# Mutating an antibody Fv against sigma-70 from Romboutsia

The antibody covers a mostly helical surface at the N-terminus of the target sequence, where lysines and glutamates surround leucine and tyrosine side chains. The target is RNA polymerase subunit sigma-70 from Romboutsia, possibly a single domain of it.

Target: MEDKLIIKYINKQKEEGLSLLIEVYGDYINTVVKNNLRMLPNHQEECLNDILLSIWMNIKSFDNKKNTLKNWIGVVSKYKTIDYKRKYLNELKLYDIDDDLNIIDKNLLECEIKEEVNYLLQSLN

Starting Fv: VH: EVKLVESGPELKKPGETVKISCKASGFTFTDGRMNWVKQAPGKGLKWMGWIDTDVGVPTYADDFKGRFAFSLETSASTAYLQINNLKNEDTATYFCARDEDDDFYIAYWGQGTTLTVSS VL: DIVMTQAPATLSVTPGDRVSLSCRASQSVSNKLYWYQQKSHESPRLLLKYATTLESGIPSRFSGSGSGSDFTLTINSVEPEDVGMYYCQNMYKLRGTFGGGTKLEIK

This is the structural model for those sequences.
């Protein structure tokens, strides 16, 4: 029900549409960010804001005949967390070096990110 | 000229149902929200919620979830407030009130419909 | 929900007086604050939108100030026709709440 209002008001560039998005989907988006950026806690708030901005800018391309709004938001959120893992790869390496734990292979992490992106792109269809 | 005309006074018994109409003219009906506002005798204004006149999706204030339903007849430029299972505390004047699509504040008010619920 | 508290409950004045009506929100409502006047046996009418912007056709003796959680309606020189109830309402995040109202009366 609120999905139609969210889509309409964001398409009309009304801040109230963004407020409603945050009310209905804010916890969901935050959960996606926290779960996927656990290793980058200092960047979670920035990522959340980038996700909201991405939804604001791209809601016009959402097609409710192809996908639910919740699934579309989840895909946008997941994709942005993957972007953040790539952007801060050096911080991931330094985070893992401070003890004798297994060091995350940089190439393996990049491979995992590529696999997540490919899965995500299939979900948009 | 923007105009909101509500249906006439209602006298009902507890347990009955009432449907109040609000006919709009002088603007594009589907370009905003119709709000409903309750005013019990001698009391202040209480916002009940609104319905988007384009997509037909209602939003209810917490105290008005349940027995209250907003609906539209777009072809007649008319909004409706239905109150089921009437109680004595439903005795009030009910206003329909209109914002515009670009803004969410109430700018136009109907004349009010007086509902009396008594045994 | 956001509680809107108006003070005073009743304000008795002489024509020509400058008066101020208070509206406080229990949390910030940004500028989503609106003022309405309701005369006896009439529907309310919009006076001010976004806390400070005078609605078209409203006399310039009405003005508003404040933001966030503290708001004031000022009538610079009260006229006899200003008798009635004054309500503030927020529409923060698409949910409205009216204050309890201030009754303005002439001595």
């Amino acid at each position: 029900m609120e999905d139609k209002l969210i889509i309409k008001y964001i398409n009309k560039q009304k801040e109230e549409g963004l407020s409603l998005l945050i009310e209905v989907y804010g916890d969901y988006i935050n959960t996606v960010v926290k779960n996927n950026l656990r290793m980058l806690p200092n960047h979670q708030e920035e990522c959340l804001n980038d996700i909201l901005l991405s939804i604001w800018m791209n809601i016009k391309s959402f097609d409710n005949k192809k996908n639910t709004l919740k699934n579309w938001i989840g895909v946008v959120s997941k994709y942005k967390t993957i972007d953040y893992k790539r952007k801060y790869l050096n911080e991931l390496k330094l985070y893992d070096i401070d003890d004798d734990l297994n060091i995350i292979d940089k190439n393996l992490l990049e491979c995992e990110i590529k696999e997540e992106v490919n899965y995500l792109l299939q979900s948009l269809n | 000229e923007v105009k909101l005309v509500e249906s006439g006074p209602e006298l009902k018994k507890p347990g009955e149902t009432v449907k109040i109409s609000c006919k709009a003219s002088g603007f594009t009906f589907t370009d905003g929200r119709m709000n409903w506002v309750k005013q019990a005798p001698g009391k202040g204004l209480k916002w009940m919620g609104w319905i988007d006149t384009d997509v037909g999706v209602p939003t209810y204030a917490d105290d008005f979830k349940g027995r209250f339903a907003f609906s539209l007849e777009t072809s007649a430029s008319t909004a409706y407030l239905q109150i089921n299972n009437l109680k004595n505390e439903d005795t009030a004047t009910y206003f329909c009130a209109r914002d515009e699509d670009d803004d969410f504040y109430i700018a136009y008010w109907g004349q009010g419909t007086t509902l009396t619920v008594s045994s | 929900d956001i509680v809107m508290t108006q003070a005073p409950a009743t304000l008795s004045v002489t024509p020509g007086d400058r008066v101020s009506l208070s509206c406080r929100a229990s949390q910030s409502v940004s500028n989503k604050l609106y003022w309405y006047q309701q005369k006896s046996h009439e529907s309310p009418r919009l006076l001010l939108k976004y806390a400070t912007t005078l609605e078209s056709g409203i006399p310039s003796r009405f003005s508003g100030s404040g933001s966030g959680s503290d708001f004031t309606l000022t009538i610079n020189s009260v006229e006899p026709e200003d008798v009635g109830m004054y309500y503030c309402q927020n529409m923060y995040k698409l949910r409205g709440t009216f204050g309890g109202g201030t009754k303005l009366e002439i001595k």

Numbering is sequential along each chain, not by an antibody scheme. All structures and binding changes are computed, and none has been checked by measurement. Each mutant is compared with the parent sequence, the best design up to that point.

## 1. Heavy-chain D54→W

Heavy-chain D54, in CDR-H2, forms a salt bridge with target K8. Replacing it with tryptophan is predicted to weaken binding. The indole only grazes K8, and heavy-chain W50 loses target L5, although heavy-chain V55 gains target K4. The lost charge pair is the likely cost.

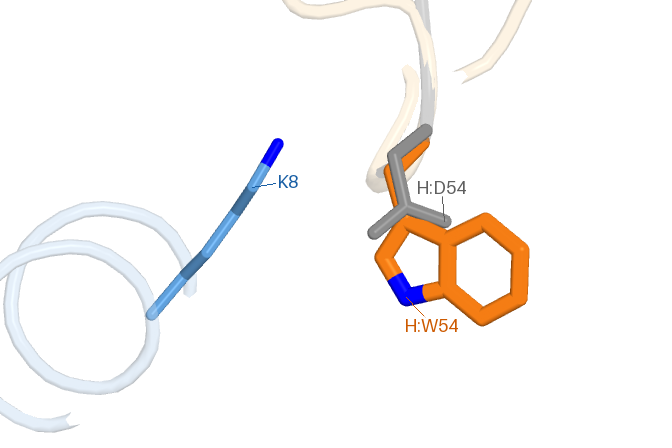
Heavy-chain D54→W beside target K8, with the old side chain gray, the new one orange and target residues blue. These views use one predicted model apiece and draw its polar contacts as dashes; the text goes by what most predictions agree on, which may be fewer bonds.

## 2. Light-chain V29→I/R95→P

Neither V29 in CDR-L1 nor R95 in CDR-L3 has a persistent target contact. The mutant ranks worse. The new residues make none either, but light-chain K32 loses its salt bridge to target E16, light-chain L94 leaves target Y9, and heavy-chain W50 leaves target L5. Heavy-chain D103 also approaches the like-charged target E16. Altered loop shape could explain these indirect effects.

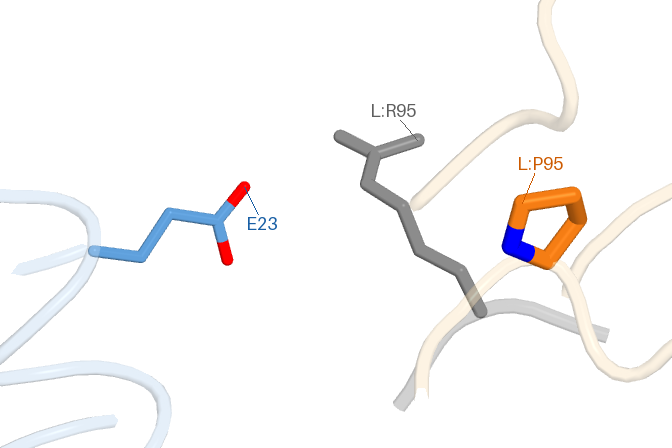
Light-chain R95→P with target E23.

## 3. Heavy-chain D54→E/G56→D

Heavy-chain D54 pairs with target K8, while G56 has no lasting contact. Computed binding goes up, and this mutant becomes the parent sequence. E54 keeps the salt bridge, D56 stays off the target, and heavy-chain V55 now rests against target K4. Added reach or negative charge may suit this lysine-rich helix, but the two mutations cannot be credited separately.

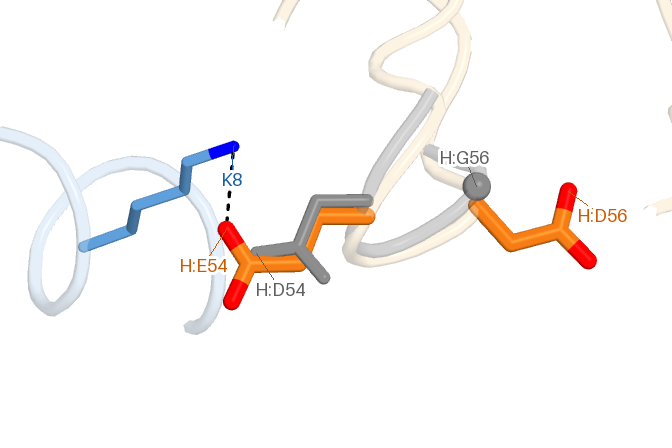
Heavy-chain D54→E/G56→D with target K8.

## 4. Heavy-chain D52→S/V57→L

In CDR-H2, D52 touches target L5, salt-bridges K8 and hydrogen-bonds to Y9, while V57 lies against target M1, K4 and L5. Predicted affinity decreases sharply. The complex cannot be modelled reliably, so the new contacts are unknown. Losing the carboxylate, crowding by leucine, or both could be responsible.

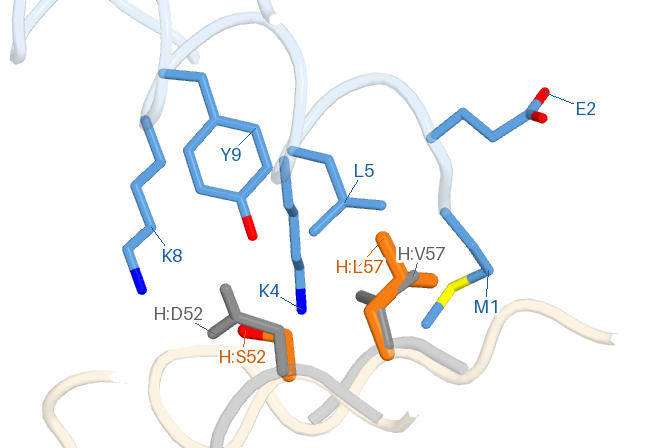
Heavy-chain D52→S/V57→L overlaid on the parent pose, with target M1, E2, K4, L5, K8 and Y9.

## 5. Heavy-chain R33→F/D102→Q

R33, in CDR-H1, hydrogen-bonds to target Y9 and sits near the like-charged K8. D102, in CDR-H3, only brushes target K12 and K14. Predicted binding is much weaker. F33 lies against Y9 without the hydrogen bond, and Q102 hydrogen-bonds to K12. The new contacts may not repay the lost bond to Y9, though neither mutation is isolated.

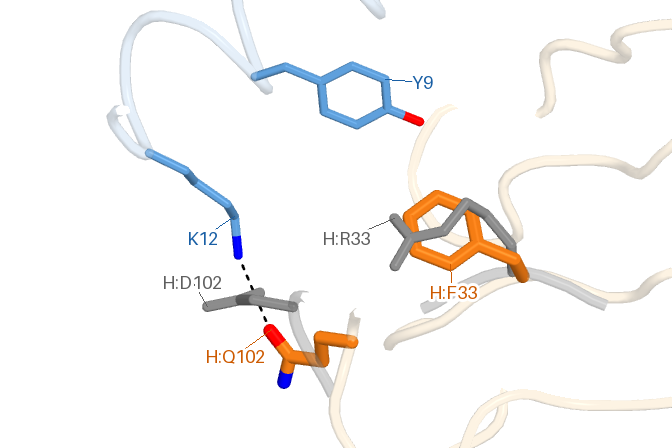
Heavy-chain R33→F/D102→Q with target Y9 and K12.

## 6. Heavy-chain D56→E / light-chain K32→G

Heavy-chain D56 makes no regular contact, whereas light-chain K32, in CDR-L1, forms salt bridges with target E15 and E16. Computed binding goes down. Neither new residue engages the target. The missing salt bridges are a plausible cause, although E56 may contribute.

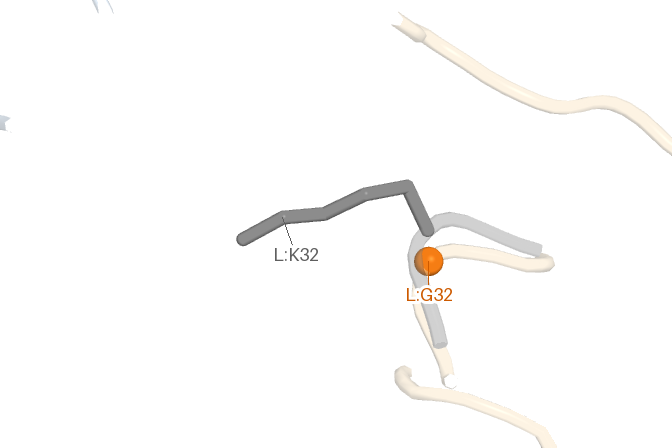
Light-chain K32→G, with the parent overlaid on the new pose and no target residue near enough to draw.

## 7. Heavy-chain D102→Q/F104→L

Heavy-chain D102 skims target K12 and K14, and F104, also in CDR-H3, rests against target Y9 and E16. The pair of mutations is predicted to weaken binding. Q102 contacts K12 and makes a backbone hydrogen bond to K14, and heavy-chain E54 gains a salt bridge to K12. L104 keeps E16 but loses Y9, which may outweigh those gains.

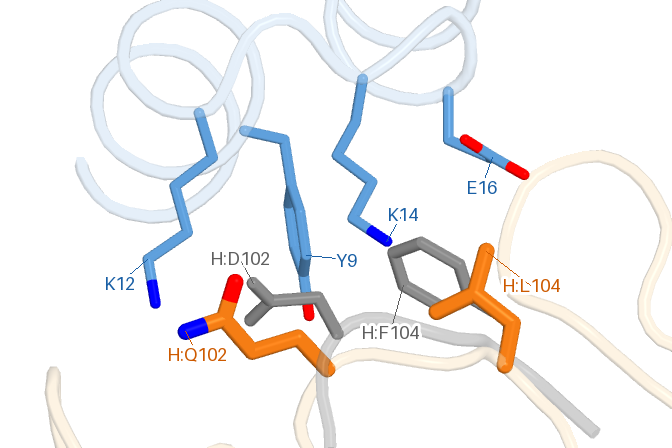
Heavy-chain D102→Q/F104→L with target Y9, K12, K14 and E16.

## 8. Heavy-chain F104→L / light-chain R95→N

Heavy-chain F104 contacts target Y9 and E16, and in the current parent sequence light-chain R95 salt-bridges target E23. This mutant ranks far worse. L104 again retains only E16, and neutral N95 does not engage the target. Losing an aromatic contact and a charge pair together probably compounds the cost.

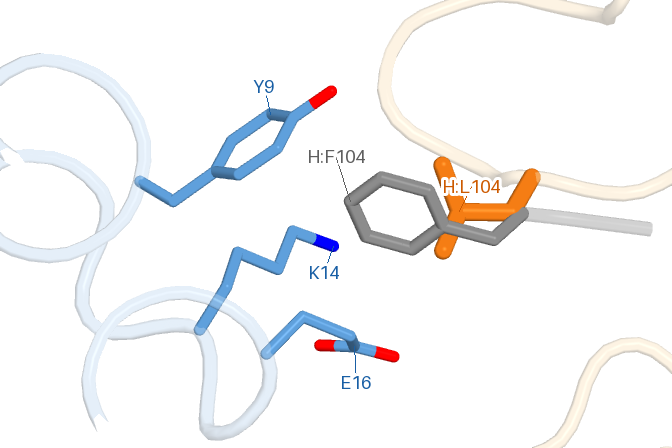
Heavy-chain F104→L with target Y9, K14 and E16.

## 9. Heavy-chain F104→L

Here the ring lying against target Y9 and E16 is the only side chain replaced. Predicted affinity decreases. Leucine holds E16 but not Y9, suggesting that the tyrosine needs a larger, flat partner. The drop is smaller than in mutant 8, so light-chain R95→N appears to add its own penalty there.

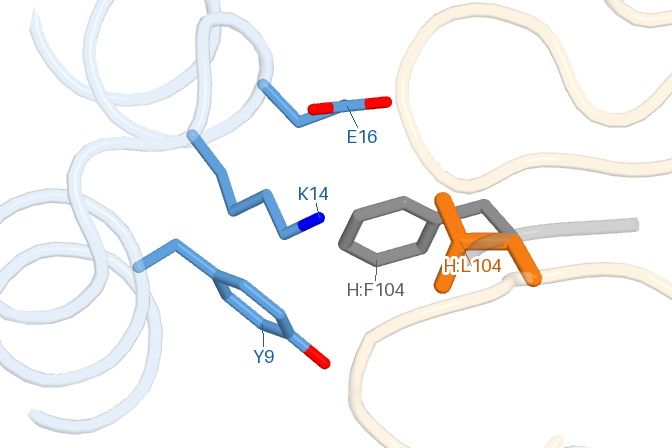
Heavy-chain F104→L with target Y9, K14 and E16.

## 10. Heavy-chain V57→M

Heavy-chain V57 sits against target M1, K4 and L5. With methionine, computed binding goes down. M57 keeps M1 and L5 but loses K4. Elsewhere, light-chain K93 leaves target S19 and heavy-chain F104 gains target K14. A compact, branched side chain seems to fit this end of the helix better than a long one.

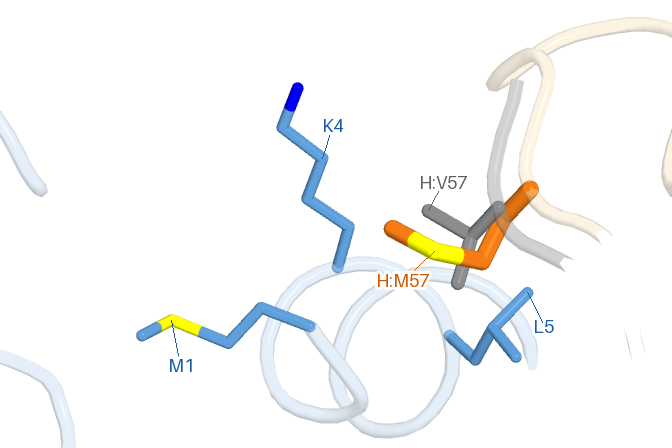
Heavy-chain V57→M with target M1, K4 and L5.

## 11. Light-chain K32→N/K93→S

Light-chain K32 pairs with target E15 and E16, and K93, in CDR-L3, touches target S19. Predicted binding is weaker. N32 offers only a hydrogen bond to E16, while S93 keeps S19. Heavy-chain E54 loses its close packing with target K8, and new contacts form with target Y9, K14 and S19. As in mutant 6, reduced positive charge opposite the glutamates is a likely factor.

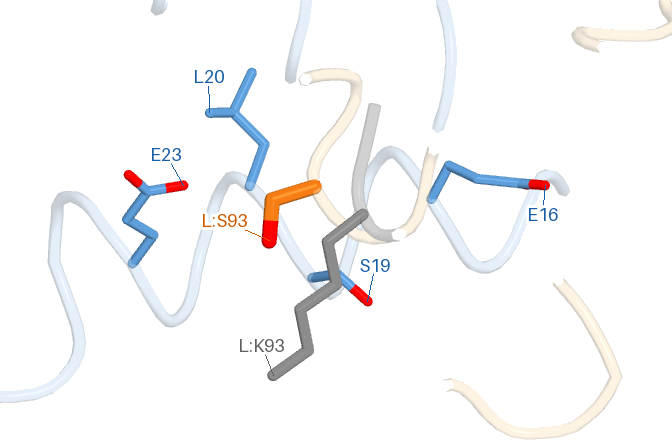
Light-chain K93→S with target E16, S19, L20 and E23.

## 12. Heavy-chain V57→M/F104→G

Heavy-chain V57 covers target M1, K4 and L5, and F104 covers target Y9 and E16. Computed binding goes down steeply, and no dependable model of the complex emerges. Since V57→M alone costs less, removing the ring at heavy-chain position 104 probably deepens the loss.

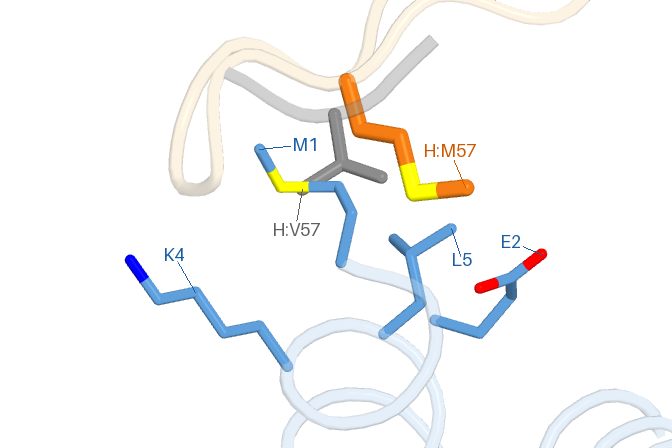
Heavy-chain V57→M with target M1, E2, K4 and L5.

## 13. Heavy-chain T59→I

T59, in CDR-H2, makes only glancing contact with target L5. The mutation is predicted to strengthen binding and is carried into the parent sequence. I59 sits firmly against L5. Isoleucine keeps threonine's branched shape but replaces the hydroxyl with hydrocarbon, which likely extends the nonpolar cover over the leucine.

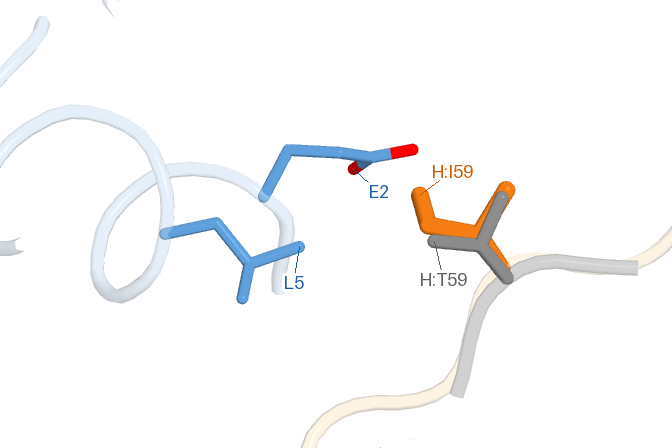
Heavy-chain T59→I with target E2 and L5.

## 14. Heavy-chain D101→G / light-chain L94→V

Heavy-chain D101, in CDR-H3, salt-bridges target K12, and light-chain L94, in CDR-L3, touches target Y9, E16 and L20. Predicted affinity is essentially unchanged, and the parent sequence is retained. The salt bridge disappears and V94 loses Y9, but heavy-chain R33 is no longer close to target K8. Relief of that repulsion may offset the losses, or the lost contacts may matter little.

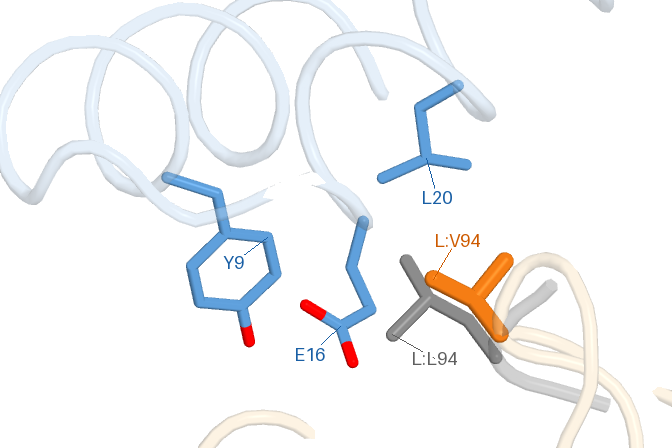
Light-chain L94→V with target Y9, E16 and L20.

## 15. Heavy-chain F104→V

Heavy-chain F104 again starts against target Y9 and E16. With valine, the design ranks far worse. V104 holds neither contact, whereas leucine keeps E16 at a smaller cost. The predicted penalty appears to grow as this side chain shortens.

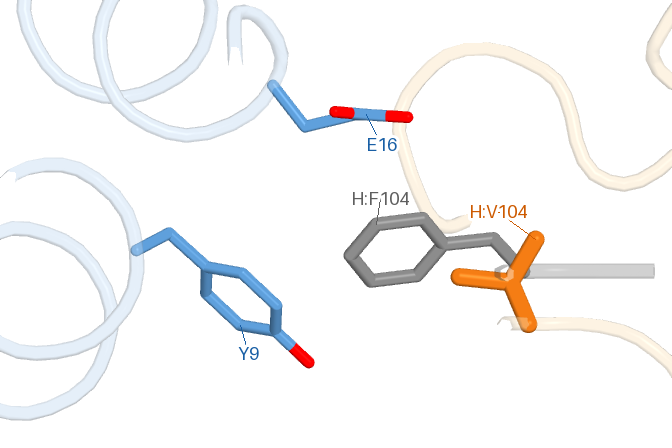
Heavy-chain F104→V with target Y9 and E16.

## The final design and what the target favors

The best design is mutant 13, carrying heavy-chain D54→E/G56→D/T59→I. Its predicted binding is much stronger than that of the starting Fv, and its interface is modelled with confidence.

Final Fv: VH: EVKLVESGPELKKPGETVKISCKASGFTFTDGRMNWVKQAPGKGLKWMGWIDTEVDVPIYADDFKGRFAFSLETSASTAYLQINNLKNEDTATYFCARDEDDDFYIAYWGQGTTLTVSS VL: DIVMTQAPATLSVTPGDRVSLSCRASQSVSNKLYWYQQKSHESPRLLLKYATTLESGIPSRFSGSGSGSDFTLTINSVEPEDVGMYYCQNMYKLRGTFGGGTKLEIK

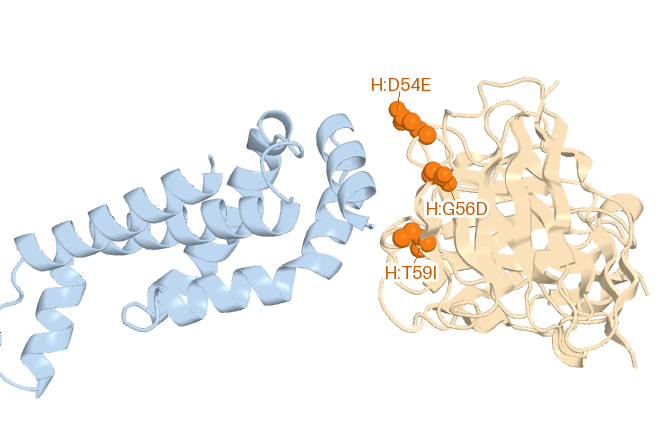
The final complex, with the target pale blue, the binder pale orange and side chains that differ from the start as orange spheres.

The predictions favor nonpolar cover around target L5, supplied by heavy-chain W50, a compact V57 and I59. Target Y9 is best served by a large ring at heavy-chain position 104, alongside hydrogen bonds from heavy-chain R33 and D52. These two were changed only together with other residues, so their individual value is less certain.

Around these contacts, the predictions favor complementary charge: acids at heavy-chain positions 52 and 54 facing target K8, light-chain K32 facing target E15 and E16, and light-chain R95 facing target E23. Heavy-chain D101 and light-chain L94 appear more tolerant, at least when changed together.

The changes to avoid, according to the predictions, are shrinking heavy-chain F104, lengthening heavy-chain V57, putting a bulky neutral residue at heavy-chain position 54, and removing the light-chain positive charges that face the target's glutamates.